Client: My target is regucalcin from Cherax quadricarinatus: MPDGMTIDIDGNLWVACFFGRQVICVDPKEAKVIRKIAIPSKNVTSVCWGGKDYSTLYVTSGALMTTPEERAAYPSSGGTFAVTGLGTKGTPPVNYKVNLDKLK

My starting antibody Fv is: VH: QVQLQQSGAELVRPGTSVKISCKASGYTFAYYFLGWVKQRPGHGLEWIGDILPIYGFINYNEKFKGKATLTADTSSSTAYMQLSSLTSEDSAVYFCATEMGIEIYWGQGTTLTVSS VL: DIQMTQSSSSFSVSLGDRTTITCKASEDIGTFLAWFQQKPGNAPRLLISGASTLATGVPSRFSGSGSGKDYTLSITSLQTEDVATYYCQQYYRLPYTFGGGTKLEIK

Predicted complex (target, then binder):
């Protein structure tokens, strides 16, 4: 699933804002933004948790539809950013043991 | 060039309402948070709230809930803040500001004077 | 809400001196701390974001440091144009909050 959002252990959503040069954190129960993380790239495409104890938010970015001036201002466009120190973390990926021996 | 142009100074009576505008140019208005900040002598800077037009998110500092109402008109690239039930405590300079990644751009400020 | 405290409300300093302005957060805000400069009649100007990253166009005599709860803005070789009020601001979570400001004056 290409996914511009992920969830942390407190149940809050982290959303990539494609044109907004940022990731936002939303409390889904109150439907309000509680944090904003600036990303030095024009296009912010996806977020996921990783690193030690899943405490690093990895943020991918794109250079799609950038002008030469925008690329000079945001030279890391198209890269992946590692955001630490957020005071929260994700969960390990859910690994289902799938028995694919269905052809029997 | 990013520019935020605010409406002019206001002199109003207590108990009334006022609507301050902030017209944006030089960027795509709908994509970025536009916030409002109050400044009174002796009280420093207070964040009132912000709006993200493309998704319709509006966030208020609890201190200003019921006092401030934030709206935005994407067709005119203009944000508005309405202040209601005005008292002398609302006399201040009000700034709009837009957050564009790590950069922040400010309006010139709007002085509101509430006088009987 | 996260409270931001600037313990000194004003300093008188001599031109060319080094000065530091401090800011304390009521809880751990990591490096989600900005410094703003404001001169009378003007909007605030961003100097530092991320506790230590200079904003575009800010002279290198400004620097910031700190993490967790304690932060410092330093100005080396103070110039006349540095006379202003300086505010710290946390942006760790909403609502954003500012310190009370520290005014620098020339002695």
């Amino acid at each position: 699933m290409p996914d511009g959002m992920t969830i942390d252990i407190d149940g809050n959503l982290w959303v990539a804002c494609f044109f907004g040069r940022q990731v936002i954190c939303v409390d889904p129960k109150e439907a309000k933004v509680i944090r904003k993380i600036a990303i030095p790239s024009k296009n912010v495409t996806s977020v996921c948790w990783g690193g030690k104890d899943y405490s690093t938010l990895y943020v991918t970015s794109g250079a799609l539809m950038t002008t030469p001036e925008e690329r000079a201002a945001y030279p890391s466009s198209g890269g992946t950013f590692a955001v630490t120190g957020l005071g929260t973390k994700g969960t390990p990926p859910v690994n289902y043991k799938v028995n694919l021996d269905k052809l029997k | 060039q990013v520019q935020l142009q605010q409406s002019g100074a206001e002199l109003v009576r207590p108990g009334t309402s006022v609507k301050i505008s902030c017209k944006a140019s030089g960027y795509t208005f709908a994509y970025y948070f536009l916030g409002w900040v109050k400044q009174r002598p002796g009280h420093g800077l207070e964040w009132i709230g912000d709006i993200l037009p493309i998704y319709g998110f509006i966030n208020y500092n609890e201190k200003f809930k019921g006092k401030a109402t934030l709206t935005a008109d994407t067709s005119s690239s203009t944000a508005y803040m309405q202040l209601s039930s005005l008292t002398s405590e609302d006399s201040a300079v009000y700034f709009c500001a837009t957050e564009m990644g790590i950069e922040i751009y400010w309006g010139q400020g709007t002085t509101l004077t509430v006088s009987s | 809400d996260i409270q931001m405290t600037q313990s000194s409300s004003s300093f008188s300093v001599s031109l060319g001196d080094r000065t530091t302005i401090t800011c304390k957060a009521s809880e751990d805000i990591g490096t989600f701390l900005a410094w703003f400069q404001q001169k009378p009649g003007n909007a605030p100007r961003l100097l530092i974001s991320g506790a230590s990253t200079l904003a575009t166009g800010v002279p290198s005599r400004f620097s910031g440091s700190g993490s967790g709860k304690d932060y410092t803005l330093s100005i080396t070789s103070l110039q006349t144009e540095d006379v202003a009020t300086y505010y710290c601001q946390q942006y760790y979570r909403l609502p954003y909050t500012f310190g009370g400001g520290t005014k620098l004056e020339i002695k």

How does it sit?

Consultant: Every structure and outcome here is a computed prediction, untested by experiment. Numbering runs sequentially along each chain, and residues given without an antibody chain are the target's.

The Fv covers target strands and neighbouring loops. Heavy-chain D50 and E99 form salt bridges with K36, while heavy-chain F33 and F57 cover I24 and V33. Heavy-chain Y31 and Y32 meet the loop from F19 to R21. Light-chain F32 rests against I37 and L86, and light-chain Y92 and L94 hydrogen-bond with R35 and I34 respectively.

Client: Would ordering heavy-chain D50S with G101Y give me a better binder?

Consultant: No, a far worse one is predicted, with no reliable pose. In CDR-H2, serine gives up the charge that pairs with K36. In CDR-H3, tyrosine adds bulk where glycine just grazes G20, R21 and A38. Either could be responsible.

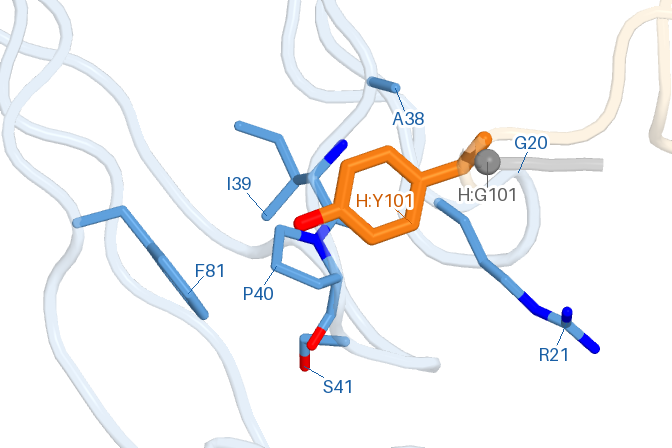
Heavy-chain G101Y overlaid on the parent pose near G20, R21 and A38, with the old side chain gray, the new orange and target residues blue. Only one of the repeated predictions is pictured each time, with dashes for its possible hydrogen bonds; the text counts only contacts that most of the models share.

Client: Is heavy-chain P53L predicted to improve on the parent sequence?

Consultant: Yes, an improvement. Neither residue makes steady target contact, but heavy-chain F57 now also reaches V26 and A31. Replacing the rigid proline may let CDR-H2 settle differently. P53L joins the parent sequence.

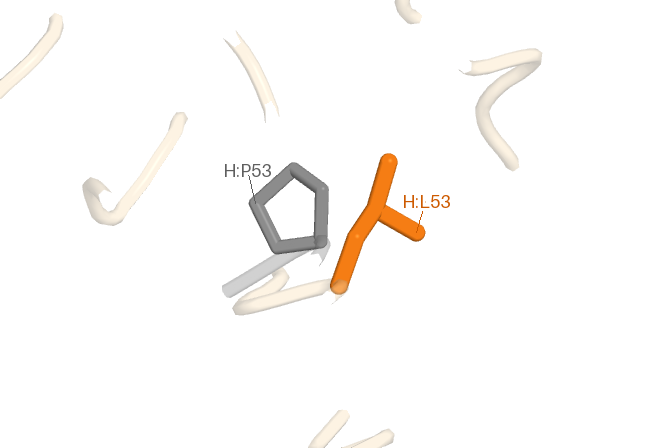
Heavy-chain P53L, with no target residue close enough to draw.

Client: Which way does heavy-chain Y55N move binding?

Consultant: Sharply downward, by prediction. In the current parent, this CDR-H2 tyrosine lies against M1, P2 and C17 and hydrogen-bonds to the M1 backbone. Asparagine yields no dependable pose, perhaps because it cannot cover that surface.

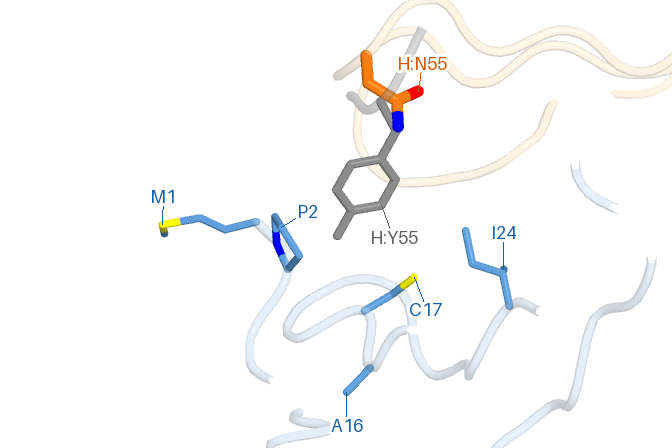
Heavy-chain Y55N overlaid on the parent pose near M1, P2 and C17.

Client: Would light-chain F32I give me a better binder?

Consultant: No, a much worse one in the prediction. The CDR-L1 ring lies against I37 and L86, whereas isoleucine only brushes R35. Being hydrophobic seems insufficient without the ring's reach.

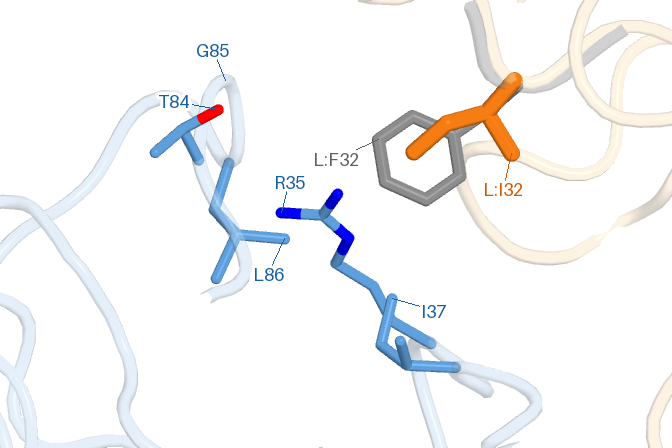
Light-chain F32I beside R35, I37 and L86.

Client: Is heavy-chain F33T with light-chain R93S an improvement?

Consultant: No, a large predicted setback. The CDR-H1 phenylalanine spans Q22, I24, V33 and K36, while threonine merely skims Q22 and K36. Light-chain position 93 only grazes I34 and R35 with either residue. The lost ring is the likelier cause, though this step cannot separate them.

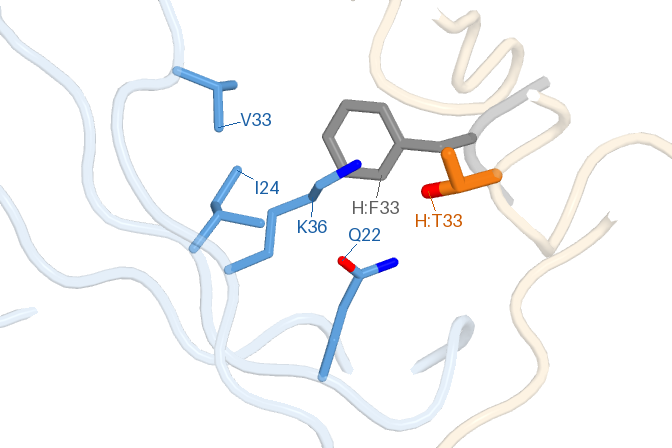
Heavy-chain F33T near Q22, I24, V33 and K36.

Client: What direction does binding take with heavy-chain F33L and light-chain Y96W?

Consultant: Steeply downward, as modelled, with no trustworthy pose. Leucine lacks the phenylalanine's flat face, and in CDR-L3 the bulkier tryptophan replaces a tyrosine that hydrogen-bonds to K36. Both mutations alter that lysine's surroundings, so either may contribute.

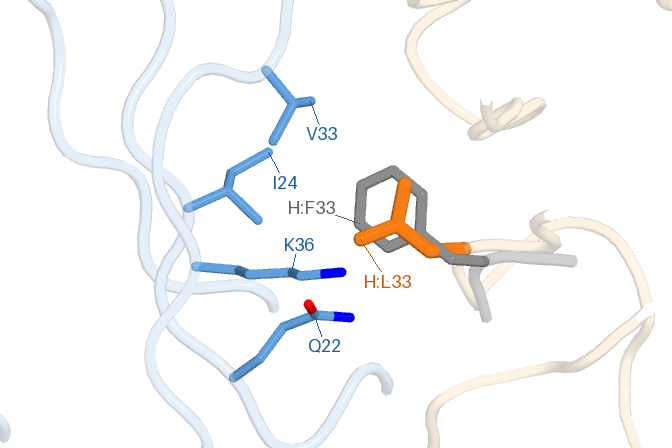
Heavy-chain F33L near Q22, I24, V33 and K36.

Client: Would ordering heavy-chain F33Q with Y55F get me a better binder?

Consultant: No, the prediction is far worse, and the pose is uncertain. Glutamine brings a polar group to the I24 and V33 patch, while phenylalanine lacks the hydroxyl that presumably bonds to M1. Their separate effects are unknown.

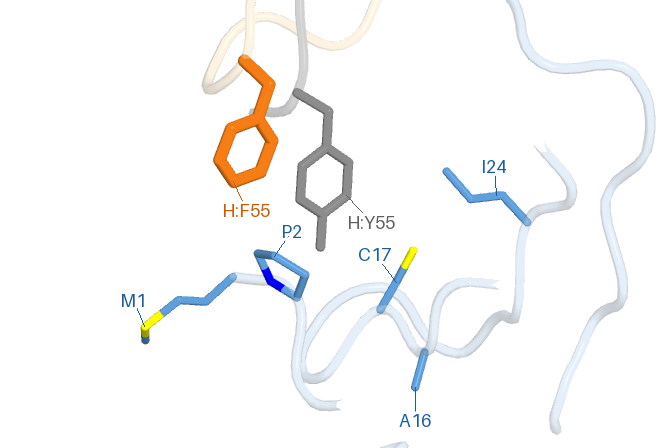
Heavy-chain Y55F overlaid on the parent pose near M1, P2 and C17.

Client: Does heavy-chain Y31M with M100E improve on the parent sequence?

Consultant: No, it is predicted to fall far behind. Methionine keeps the tyrosine's contact with F19. Glutamate, replacing a residue that hardly reaches R21, forms a salt bridge with it and a hydrogen bond to Y74. However, heavy-chain N59 loses its bond to the V33 backbone, and heavy-chain E99 and light-chain L94 lose close contact with K36. Those losses may outweigh the new bonds.

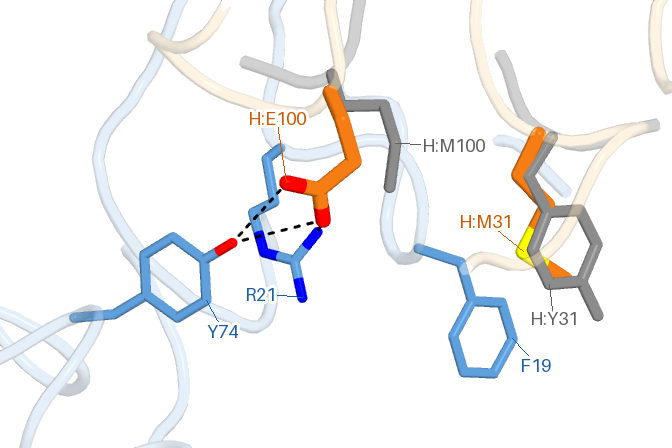
Heavy-chain Y31M and M100E with F19, R21 and Y74.

Client: Which way does heavy-chain A30E shift binding?

Consultant: Neither way appreciably, by prediction. This CDR-H1 position has no lasting target contact before or after, so the charge apparently finds no partner. The parent keeps alanine.

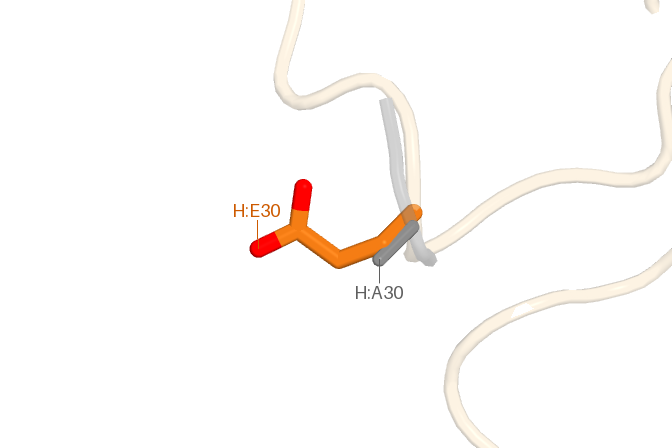
Heavy-chain A30E, with no target residue within drawing range.

Client: Would light-chain Y91H give me a better binder?

Consultant: Yes, a better one is predicted. Both tyrosine and the smaller histidine only graze K36 from CDR-L3, so the contacts do not explain the gain. The parent sequence now carries Y91H alongside heavy-chain P53L.

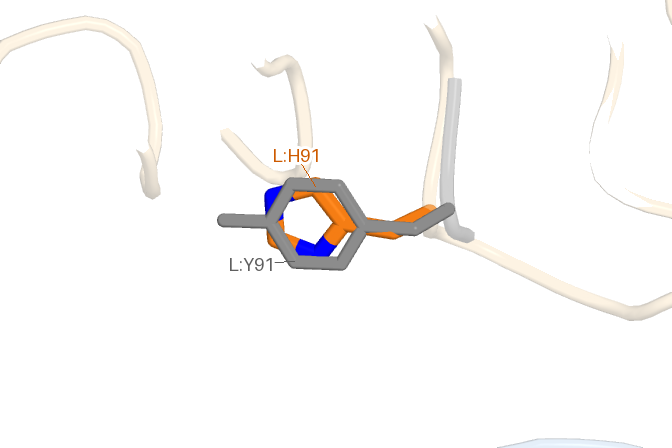
Light-chain Y91H, with no target residue near enough to show.

Client: Is heavy-chain Y55N an improvement on this updated parent?

Consultant: No, a large predicted decline. Tyrosine rests against C17, while asparagine scarcely reaches C17 and I24. The pose shifts, and contacts elsewhere with A31 and K36 are lost. The ring may help hold the whole Fv in position.

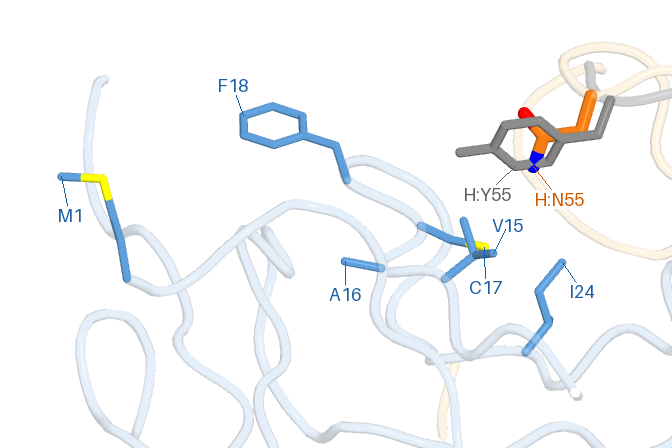
Heavy-chain Y55N near C17 and I24.

Client: How does binding move with heavy-chain I54Y?

Consultant: It is predicted to stay about level. Tyrosine reaches F19, where isoleucine has no steady contact. Heavy-chain Y55 gains hydrogen bonds to the F18 and F19 backbone, but heavy-chain Y32 loses its own to F19. This looks like an even trade, and the parent stays unchanged.

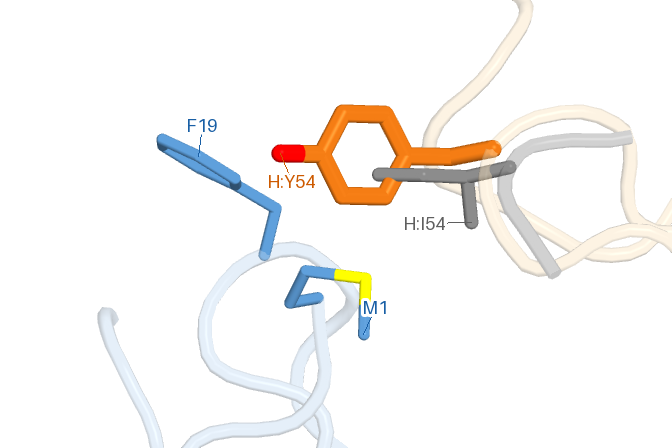
Heavy-chain I54Y beside M1 and F19.

Client: Would ordering heavy-chain Y31K with F57Y give me a better binder?

Consultant: No, a worse one is expected. Lysine retains the F19 contact and adds a backbone hydrogen bond with G20. At position 57, phenylalanine covers I24, V26, A31 and V33, but tyrosine keeps only I24, and heavy-chain F33 and N59 also lose contacts with V33. A hydroxyl may suit this nonpolar patch poorly, though neither mutation is isolated.

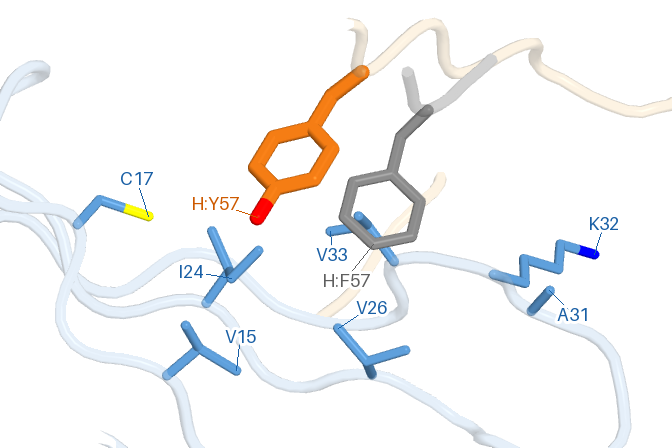
Heavy-chain F57Y near I24, V26, A31 and V33.

Client: Is light-chain Y96W alone an improvement?

Consultant: No, a predicted step backward. Tryptophan still lies against K36, but heavy-chain E99 loses close contact with that lysine, as does light-chain R93 with R35. The larger ring probably crowds its neighbours.

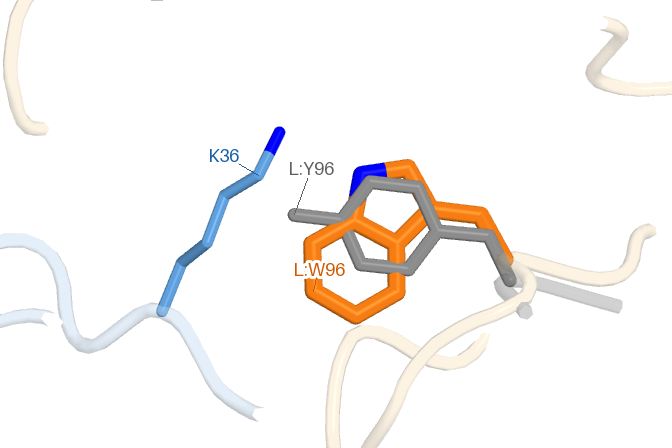
Light-chain Y96W beside K36.

Client: Which way does light-chain F32I move binding in the current parent?

Consultant: Far downward, the prediction says. Isoleucine contacts R35 and I37 but misses L86. Heavy-chain E103 gains a salt bridge with R21, while other contacts with I24, R35 and K36 disappear. Both steps with this mutation lose its L86 contact, suggesting that reach matters.

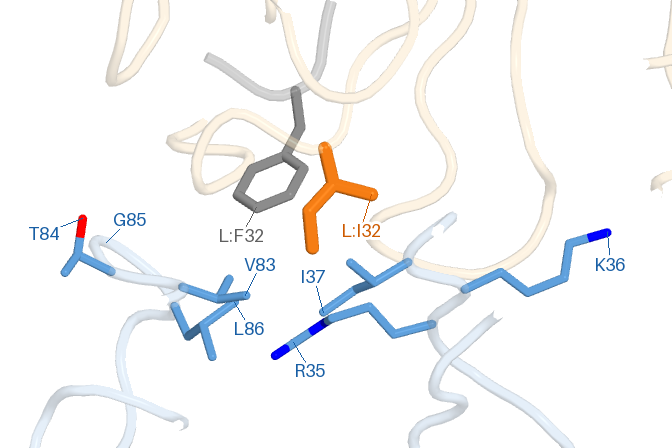
Light-chain F32I among R35, I37 and L86.

Client: Would heavy-chain L52F with I102V give me a better binder?

Consultant: Yes, a better one is predicted, and both are kept. In CDR-H2, leucine hardly meets I24, whereas phenylalanine settles against C17 and G20. In CDR-H3, valine contacts P40, where isoleucine only skims A38. Heavy-chain Y31 and Y55 gain hydrogen bonds to the G20 and F18 backbone respectively, although some contacts with F19, A31 and V33 go. A closer fit to this loop may explain the gain, but the credit cannot be divided.

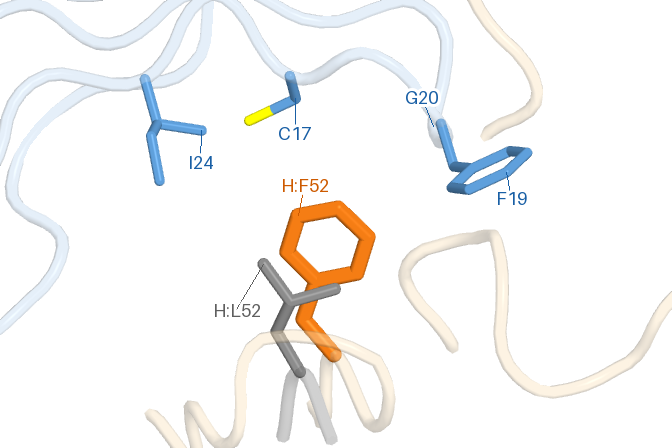
Heavy-chain L52F near C17, F19, G20 and I24.

Client: Which design is best overall?

Consultant: The one with heavy-chain L52F, P53L and I102V plus light-chain Y91H. It is predicted to be far better than the start, with a confidently modelled interface: VH: QVQLQQSGAELVRPGTSVKISCKASGYTFAYYFLGWVKQRPGHGLEWIGDIFLIYGFINYNEKFKGKATLTADTSSSTAYMQLSSLTSEDSAVYFCATEMGVEIYWGQGTTLTVSS VL: DIQMTQSSSSFSVSLGDRTTITCKASEDIGTFLAWFQQKPGNAPRLLISGASTLATGVPSRFSGSGSGKDYTLSITSLQTEDVATYYCQQHYRLPYTFGGGTKLEIK

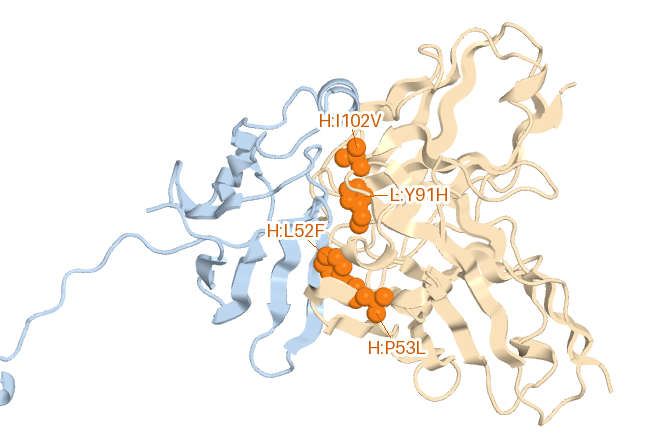
The final complex, with the target pale blue, the binder pale orange and the mutated side chains as orange spheres.

Client: What does this target want from a binder?

Consultant: The predictions favor keeping acidic heavy-chain D50 and E99 around K36, with light-chain Y96 alongside. They favor aromatic rings on the nonpolar surfaces: heavy-chain F33 and F57 over the I24 patch, heavy-chain Y55 against C17, and light-chain F32 reaching I37 and L86. The evidence for heavy-chain D50, F33 and F57 comes only from paired mutations, and E99 is never varied.

Light-chain Y92 and L94 and heavy-chain N59 supply hydrogen bonds along the V33 to R35 strand. Heavy-chain F52 and V102 are favored as a pair, and heavy-chain L53 and light-chain H91 help despite little direct contact.

The predictions argue against swapping the heavy-chain Y55 or light-chain F32 rings for smaller side chains, enlarging light-chain Y96, or accepting a new salt bridge at the cost of established contacts around V33 and K36.